User: The target is a MipA/OmpV family protein from Psychromonadaceae: MNMKHLLVLALASSLPATAMAAGDTEIGAGVQMRSTAYRNYDDSARAIPIIKFDTEWFYAGGGEIGFKALDKGPHRIGIFLSASEEEWDGSDNDQAEFDGFEDKDQAYHLGASYRFKAKWGVVKAQYFTDISDEHEGNGATLSYAYPWMINDKLFIVPSVRVKYMDEDYANYYYGISNRDAATSAAVSAYDTGSATNFSVGVMAGYEVMEHWKLYAGVTYTSLDDDLEESPLLDDDNETSGLLGVAYKF

The starting design is a 71-residue minibinder: MKFPRDSLEKALDALSEMLEVAEDAARRYADSPELSPEESALAREGSSYAIRNFGEALVFFADLFDAMSDR

Computed backbone of the complex, before any changes:
Amino acid sequence: MNMKHLLVLALASSLPATAMAAGDTEIGAGVQMRSTAYRNYDDSARAIPIIKFDTEWFYAGGGEIGFKALDKGPHRIGIFLSASEEEWDGSDNDQAEFDGFEDKDQAYHLGASYRFKAKWGVVKAQYFTDISDEHEGNGATLSYAYPWMINDKLFIVPSVRVKYMDEDYANYYYGISNRDAATSAAVSAYDTGSATNFSVGVMAGYEVMEHWKLYAGVTYTSLDDDLEESPLLDDDNETSGLLGVAYKF
Amino acid sequence: MKFPRDSLEKALDALSEMLEVAEDAARRYADSPELSPEESALAREGSSYAIRNFGEALVFFADLFDAMSDR
Repeated sequence: MNMKHLLVLALASSLPATAMAAGDTEIGAGVQMRSTAYRNYDDSARAIPIIKFDTEWFYAGGGEIGFKALDKGPHRIGIFLSASEEEWDGSDNDQAEFDGFEDKDQAYHLGASYRFKAKWGVVKAQYFTDISDEHEGNGATLSYAYPWMINDKLFIVPSVRVKYMDEDYANYYYGISNRDAATSAAVSAYDTGSATNFSVGVMAGYEVMEHWKLYAGVTYTSLDDDLEESPLLDDDNETSGLLGVAYKF
Repeated sequence: MKFPRDSLEKALDALSEMLEVAEDAARRYADSPELSPEESALAREGSSYAIRNFGEALVFFADLFDAMSDR
């Protein structure tokens, strides 16, 4: 069992079920769908867990699990674990020139976040690093979301985000290494440099009956020009979707 | 290379449709006969507030993206 598998198991087993407060915990499942900018690369759909909690010391949601180093008034400082949004799996690749390329697995990140809640919306800034020996780089995000409570059953959360990836991070997923280029005479190495991406999305939640919520969401990401110029890509944007159901305790 | 425009258009269409559904739902709630005139006015003001705040944030982040992505 590799270190990434052990870390995931440890995180799952350390979830603070005993510290959860009633009424602010949700557990469910959904399907995540992705259409990436990778050249001749299959769209994906995969099952994911939906886990949300917010206790005195810990929180989970939005694809991260964290410890509250500070949670006072509108301010939260957290230390969190998450997984990278990026991966490239050779089994999904249909471009013959890339058949010899190594898989670029999803990385696991450790980071710090600052969240500010106001009447006009929620702002979050994050900085994180790879702890899984995948890209060995760093990233940062700045995001804004407006939790729009339409009525007592329906809410809509539009959001916008800018994501920075340093050279090691961006190049790992979107560049072509010398090792990979050597497997194909038709392909040359490509160095992306650092990159910044822009995303806009909407998540909707609807309480279909007492204790049961449906989730639907879509996110569009516009890629940095340096990424879209990579031979590995044939598009300048990516889309993702989510459909899910959760039980609210 | 046929996928770039189609994926972008689909994502923007989905986002638009979800926001239209949200606005319709908010309007129907504000028009509910169970609400007082004051409650109805507050609900409409809340919807206008949500749209304005997201629009301003969208512009700010688009400007930030342009500045950070370097040509």

Where does it sit?

Advisor: Its two helices lie across the target's strands, on a largely hydrophobic surface that includes Tyr144, Tyr146, Trp148, Val160, Phe198, Val200 and Tyr220. Every residue numbered above 100 here is the target's; the others are the binder's. Structures and mutation effects alike come from computational prediction, not measurement. Each mutant is compared with the template, the best design so far.

User: What does Met68 to Phe do?

Advisor: Predicted affinity decreases. Met68, late in the second helix, rests against target Val162 and Thr196. The mutant cannot be placed reliably, but a rigid ring may fit here less easily than flexible methionine.

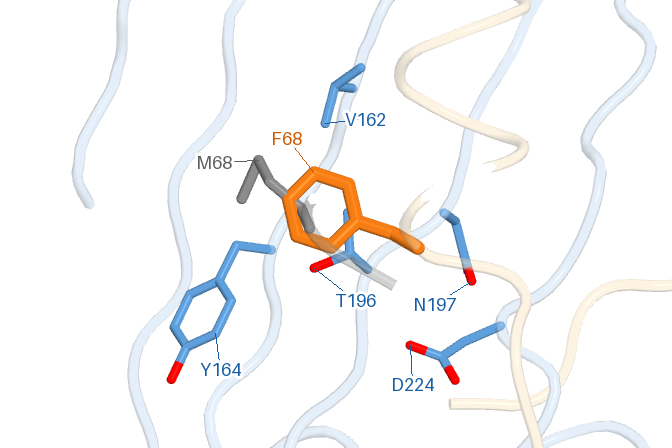
Met68 to Phe, overlaid on the template's pose, with the old side chain gray, the new one orange, and target residues including Val162 and Thr196 blue. Dashes in these pictures mark polar contacts in a single prediction; the description keeps to bonds found in a majority of the models.

User: And Ala11 to His?

Advisor: It gives a predicted loss. Ala11, in the first helix, lies against target Tyr220. Histidine leaves the pose uncertain, perhaps because a polar ring crowds a spot suited to a methyl group.

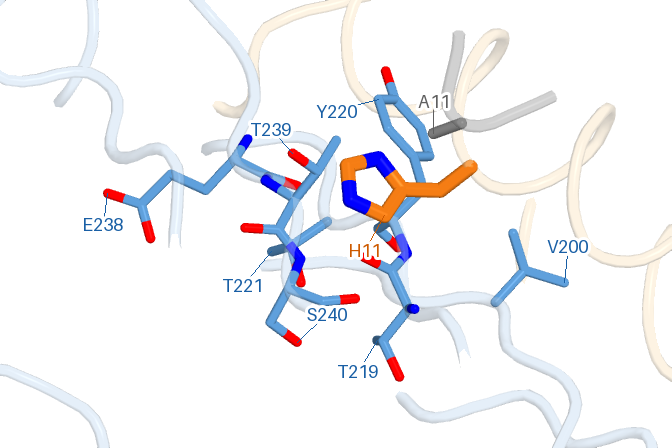
Ala11 to His on the template's pose, near target Val200 and Tyr220.

User: What about Asp70 to Ser?

Advisor: Predicted affinity increases, and this becomes the template. Asp70, in the binder's tail, has no stable partner, whereas serine hydrogen-bonds to target Asp226 and, through its backbone, to Asp224. Removing a negative charge beside these aspartates probably relieves repulsion. Binder Phe54 also picks up target Val160.

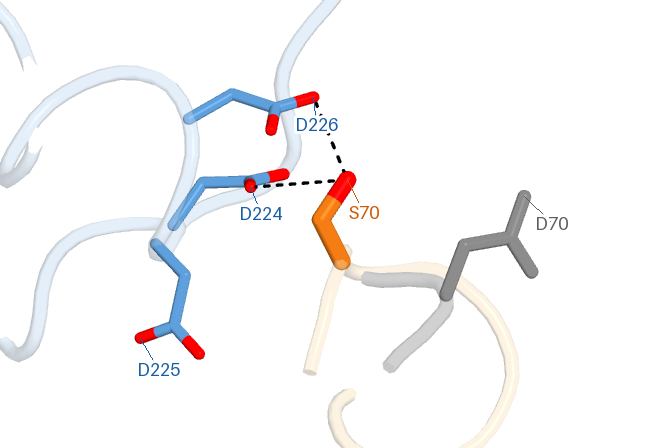
Asp70 to Ser beside target Asp224, Asp225 and Asp226.

User: How do Tyr29 to Asn, Phe54 to Leu and Arg71 to His fare together?

Advisor: The predicted loss is large, with no dependable pose. In the template, Tyr29 meets target Ile150 and Asn151, Phe54 covers Tyr144 and Pro158 through Val160, and Arg71 only grazes Asp225. Losing aromatic packing is a plausible cause, though no mutation is isolated.

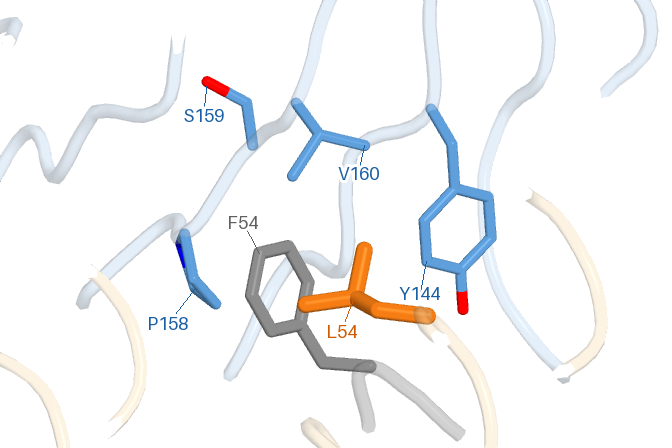
Phe54 to Leu near target Tyr144, Pro158 and Val160.

User: And Ala22 to Met, Phe54 to Asp and Phe65 to Leu?

Advisor: Predicted affinity decreases sharply, and placement becomes uncertain. Ala22 sits against target Trp148 and Ile156, and Phe65 against Thr196 through Phe198 and Ser222. Burying a charge in Phe54's hydrophobic site is probably costly, but enlarging Ala22 or shrinking Phe65 could contribute.

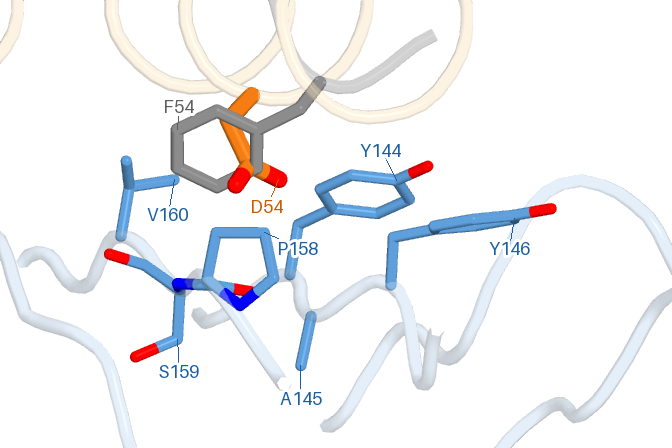
Phe54 to Asp among target Tyr144, Tyr146, Pro158 and Val160.

User: What happens with Phe61 to Leu?

Advisor: There is a large predicted loss. Phe61, in the second helix, spans two target strands, touching Leu142 through Tyr144 and Val160 through Val162. Leucine is also hydrophobic yet yields no convincing pose, suggesting that the broad, flat ring matters.

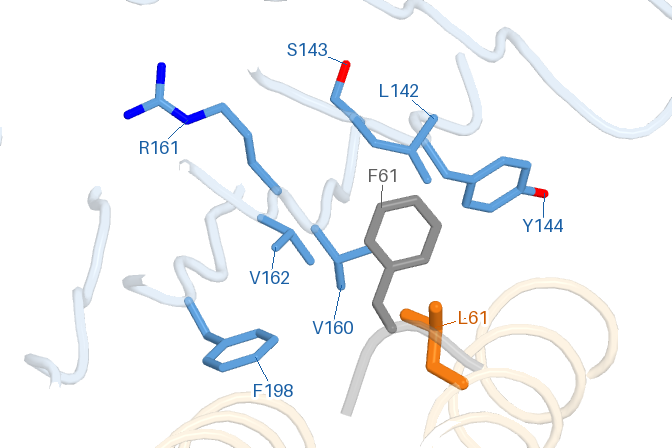
Phe61 to Leu over target Leu142, Tyr144, Val160 and Val162.

User: What about Ser7 to Leu, Tyr29 to Val and Ser70 to Tyr?

Advisor: Together they decrease predicted affinity greatly, leaving the pose unresolved. Ser7 hydrogen-bonds to target Ser222, which leucine's side chain cannot do. Valine may fall short of Ile150 and Asn151, and tyrosine may be too long for Ser70's bond to Asp226. Their shares cannot be separated.

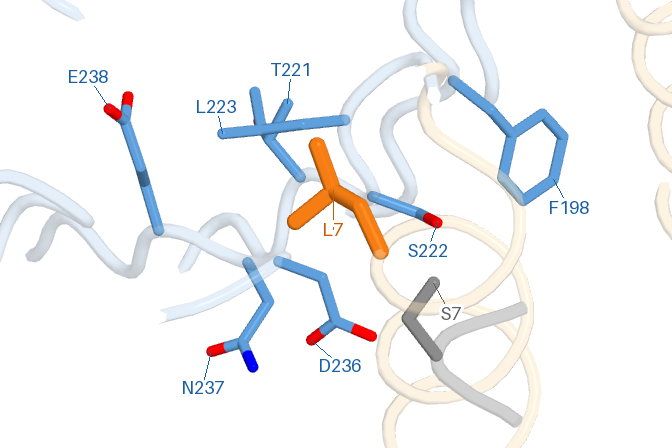
Ser7 to Leu on the template's pose, near target Ser222 and Asp236.

User: And Tyr49 to Trp?

Advisor: Predicted affinity decreases steeply. Tyr49, in the second helix, nestles against target Trp120 and Tyr146. The mutant has no trustworthy placement; this aromatic cluster may not accommodate the larger double ring.

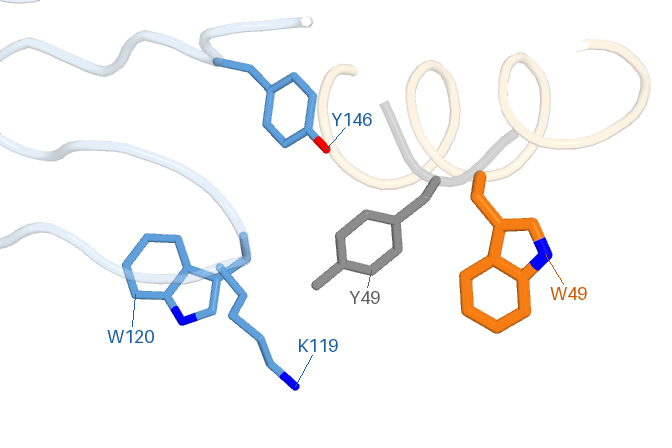
Tyr49 to Trp on the template's pose, beside target Lys119, Trp120 and Tyr146.

User: What does Ala50 to Leu do?

Advisor: It brings a large predicted loss. Ala50 tucks against target Tyr146 and Trp148. Leucine leaves the complex poorly defined, possibly because its bulk holds the second helix off those rings.

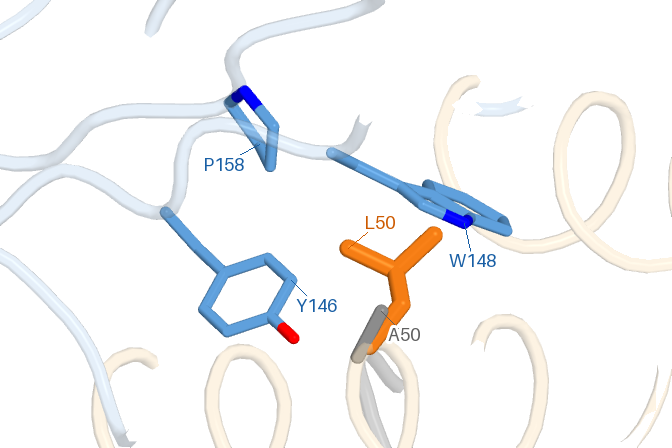
Ala50 to Leu on the template's pose, near target Tyr146 and Trp148.

User: How about Phe3 to Ile, Leu19 to Met and Ala25 to Glu?

Advisor: They give a predicted gain, and all three enter the template. Position 3 has no lasting contact either way, and position 19 keeps touching target Pro158. Glu25 reaches target Leu154, where alanine has no partner. That reach may help, but none of the three can be credited alone.

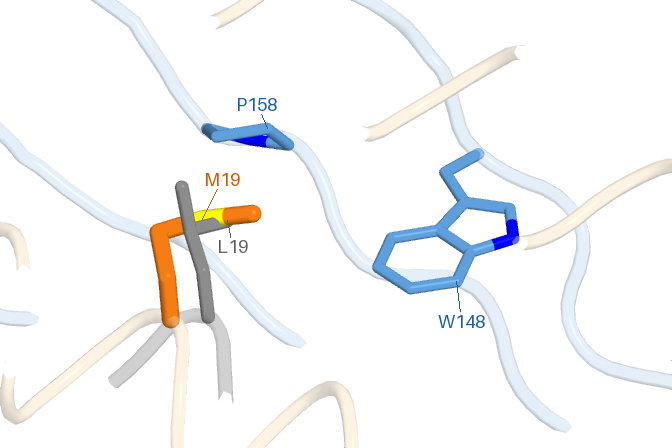
Leu19 to Met beside target Trp148 and Pro158.

User: And Ser47 to Val, Asn53 to Trp and Phe65 to Ser?

Advisor: A large predicted loss follows, without a reliable pose. Along the second helix, Ser47 touches target Trp148, Asn53 meets Trp120 and Tyr146, and Phe65 covers Thr196 through Phe198. Crowding the target's aromatics, removing Phe65's ring, or both could be responsible.

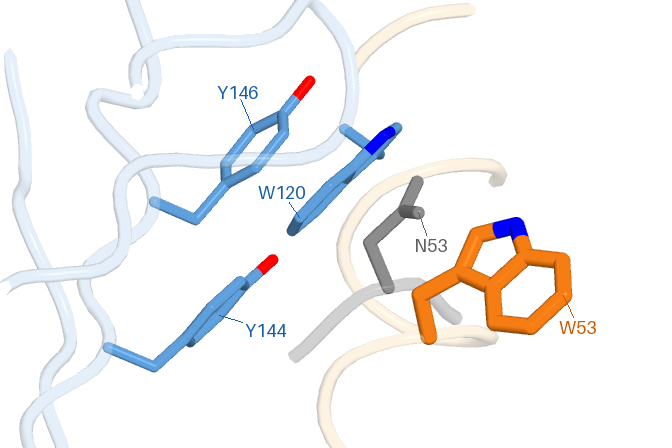
Asn53 to Trp on the template's pose, near target Trp120, Tyr144 and Tyr146.

User: What happens with Arg5 to Asp?

Advisor: Predicted affinity decreases. Arg5, in the binder's opening loop, forms a salt bridge with target Asp225. Aspartate gives that up and sits near target Asp236, probably trading attraction for repulsion.

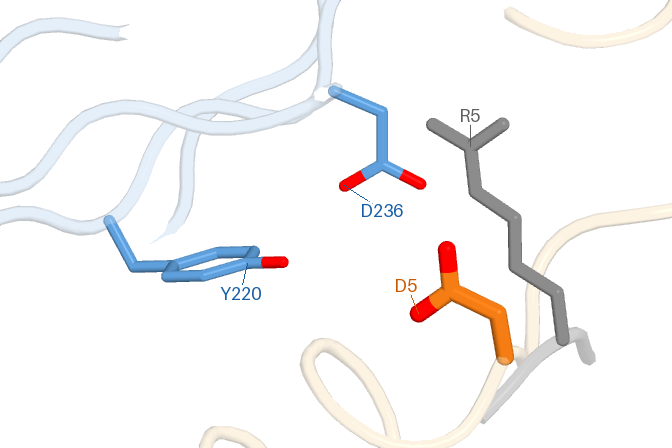
Arg5 to Asp near target Tyr220 and Asp236, with the template overlaid on the mutant's pose.

User: And Met18 to Leu?

Advisor: Predicted affinity increases greatly, making this the template. Met18, in the first helix, touches target Gly201, Val202 and Val218; leucine keeps only Val202. Elsewhere, Arg5 gains a salt bridge to Glu228 and hydrogen bonds to the backbones of Leu223 and Asp236. Ser7 loses its bond to Ser222 and its packing against Asp236, and Lys10 leaves Tyr220. Local contacts don't explain the gain; leucine may let the helix settle differently.

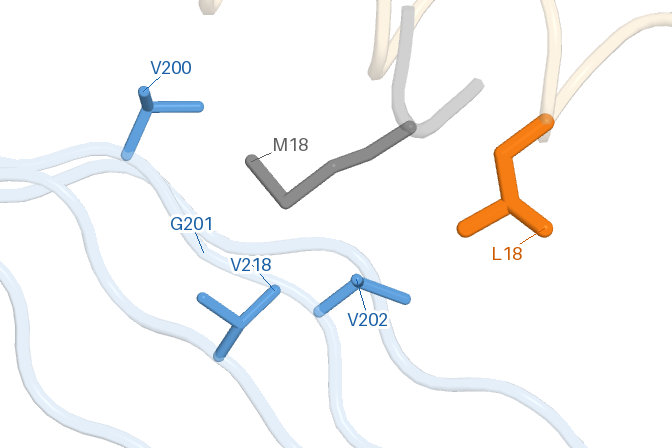
Met18 to Leu near target Gly201, Val202 and Val218.

User: What about Leu12 to Val?

Advisor: Predicted affinity is essentially unchanged, so the template keeps Leu12. The shorter valine loses target Val200, and Arg5 and Ser7 lose hydrogen bonds to Asp236. These particular contacts appear dispensable.

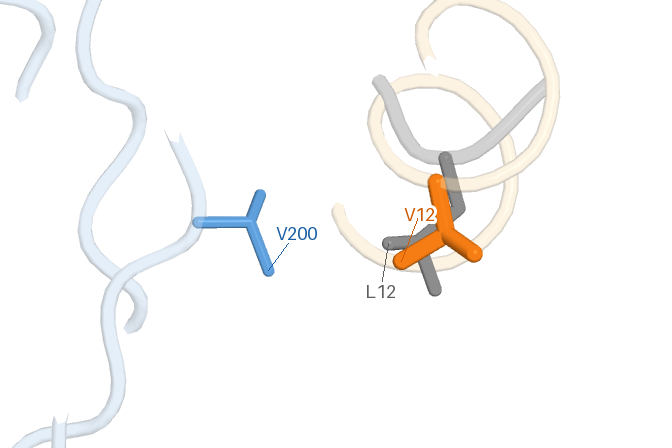
Leu12 to Val beside target Val200.

User: And Leu15 to Asn?

Advisor: The predicted loss is large. Leu15 only brushes target Val200 and Val202. Asparagine does rest against Val200, but a polar amide probably suits that greasy surface poorly. Arg5 also loses its salt bridges to Asp225 and Glu228 and its bond to Leu223, although Ser7 regains Ser222.

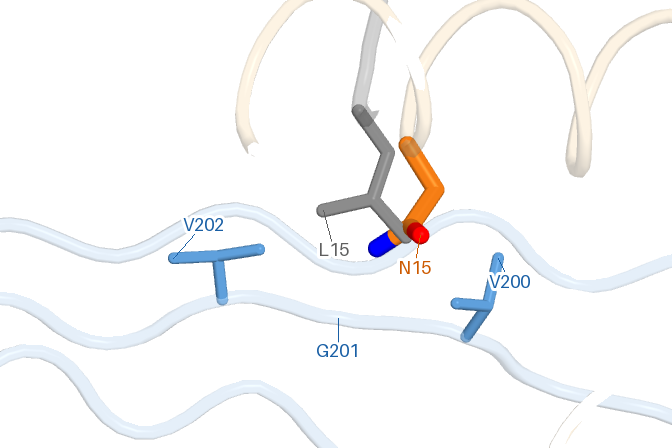
Leu15 to Asn near target Val200 and Val202.

User: What does Ser7 to Tyr do?

Advisor: Predicted affinity decreases sharply. Ser7, early in the first helix, hydrogen-bonds to target Tyr220, Asp236 and Asn237. Tyrosine merely leans on the latter two, while Leu8 loses Tyr220 and Glu23 loses Trp148. The ring seems too large for this polar niche.

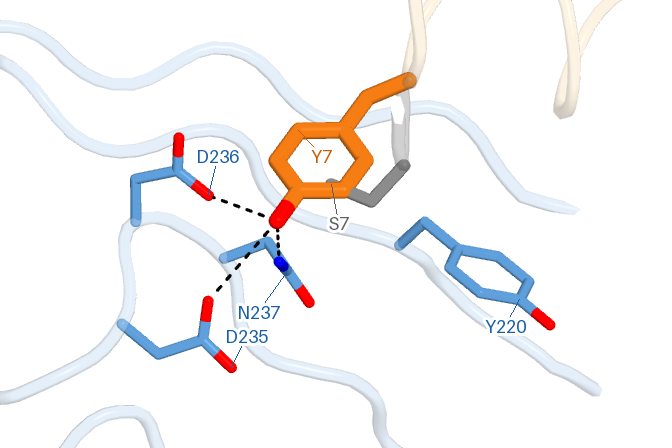
Ser7 to Tyr among target Tyr220, Asp236 and Asn237.

User: How do Glu25 to Gln, Ala50 to Trp and Ser69 to Arg fare?

Advisor: They produce a large predicted loss and an uncertain pose. In the template, Glu25 touches target Ile150 and hydrogen-bonds to Asn151, while Ser69 meets Thr196 and Asp224. Tryptophan crowding Tyr146 and Trp148 would agree with the leucine result at position 50, though the other mutations may matter.

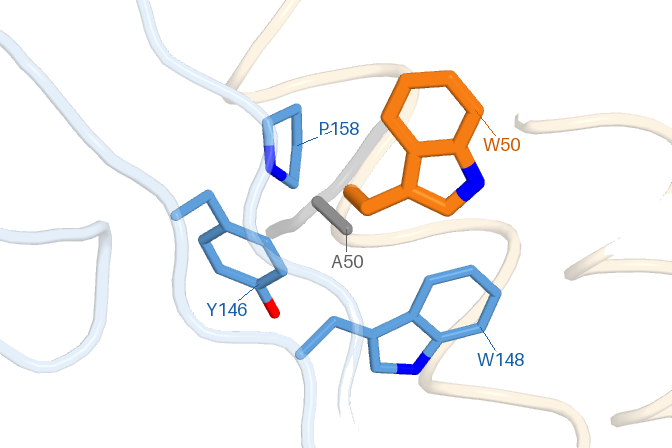
Ala50 to Trp beside target Tyr146, Trp148 and Pro158.

User: And Ser16 to Arg, Ala57 to Gly and Ser70 to Asp?

Advisor: Predicted affinity decreases greatly, with no clear placement. Ser16 has no regular target partner. Glycine removes the methyl group touching target Tyr144 and may loosen the helix, while Asp70 returns a negative charge beside Asp224 and Asp226. Only that reversal has separate evidence against it.

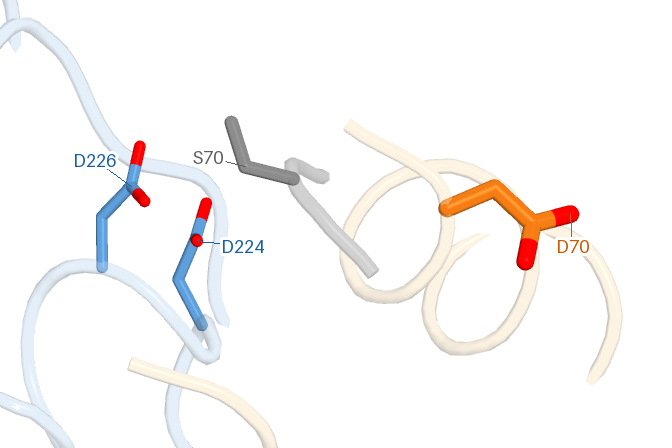
Ser70 to Asp on the template's pose, near target Asp224 and Asp226.

User: Which design comes out best overall?

Advisor: The one carrying Phe3 to Ile, Met18 to Leu, Leu19 to Met, Ala25 to Glu and Asp70 to Ser. It shows a large predicted gain over the start and a confidently modelled interface.

Its sequence is: MKIPRDSLEKALDALSELMEVAEDEARRYADSPELSPEESALAREGSSYAIRNFGEALVFFADLFDAMSSR

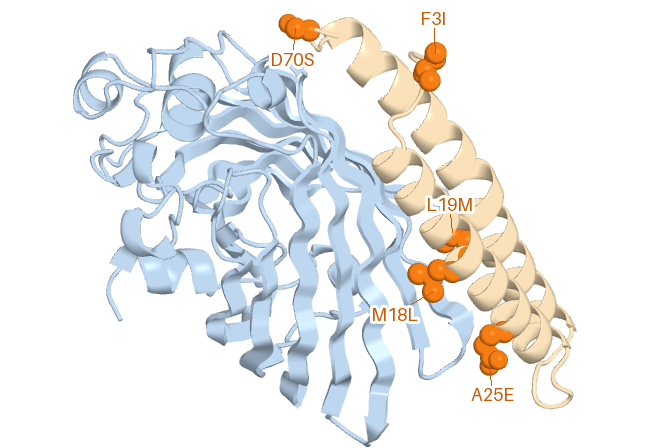
The final complex, with the target pale blue, the binder pale orange and side chains differing from the start as orange spheres.

User: What does this target want from a binder?

Advisor: The predictions favor a closely fitted hydrophobic face with polar contacts at its edge. On the second helix, they favor Phe61 across the strands, Tyr49 against target Trp120 and Tyr146, a small Ala50 beside Trp148, and methionine over phenylalanine at 68. Phe54 and Phe65 also look important, though they change only in combinations. On the first helix, they favor a small Ala11 and leucines at 15 and 18 near target Val200 and Val202, while position 12 tolerates valine.

Near the target's acidic loops, the predictions favor a positive Arg5 and small hydrogen-bonding serines at 7 and 70. They disfavor negative charge beside those loops, a polar side chain at 15, a smaller one at 61, and added bulk at 7, 11, 49 or 50.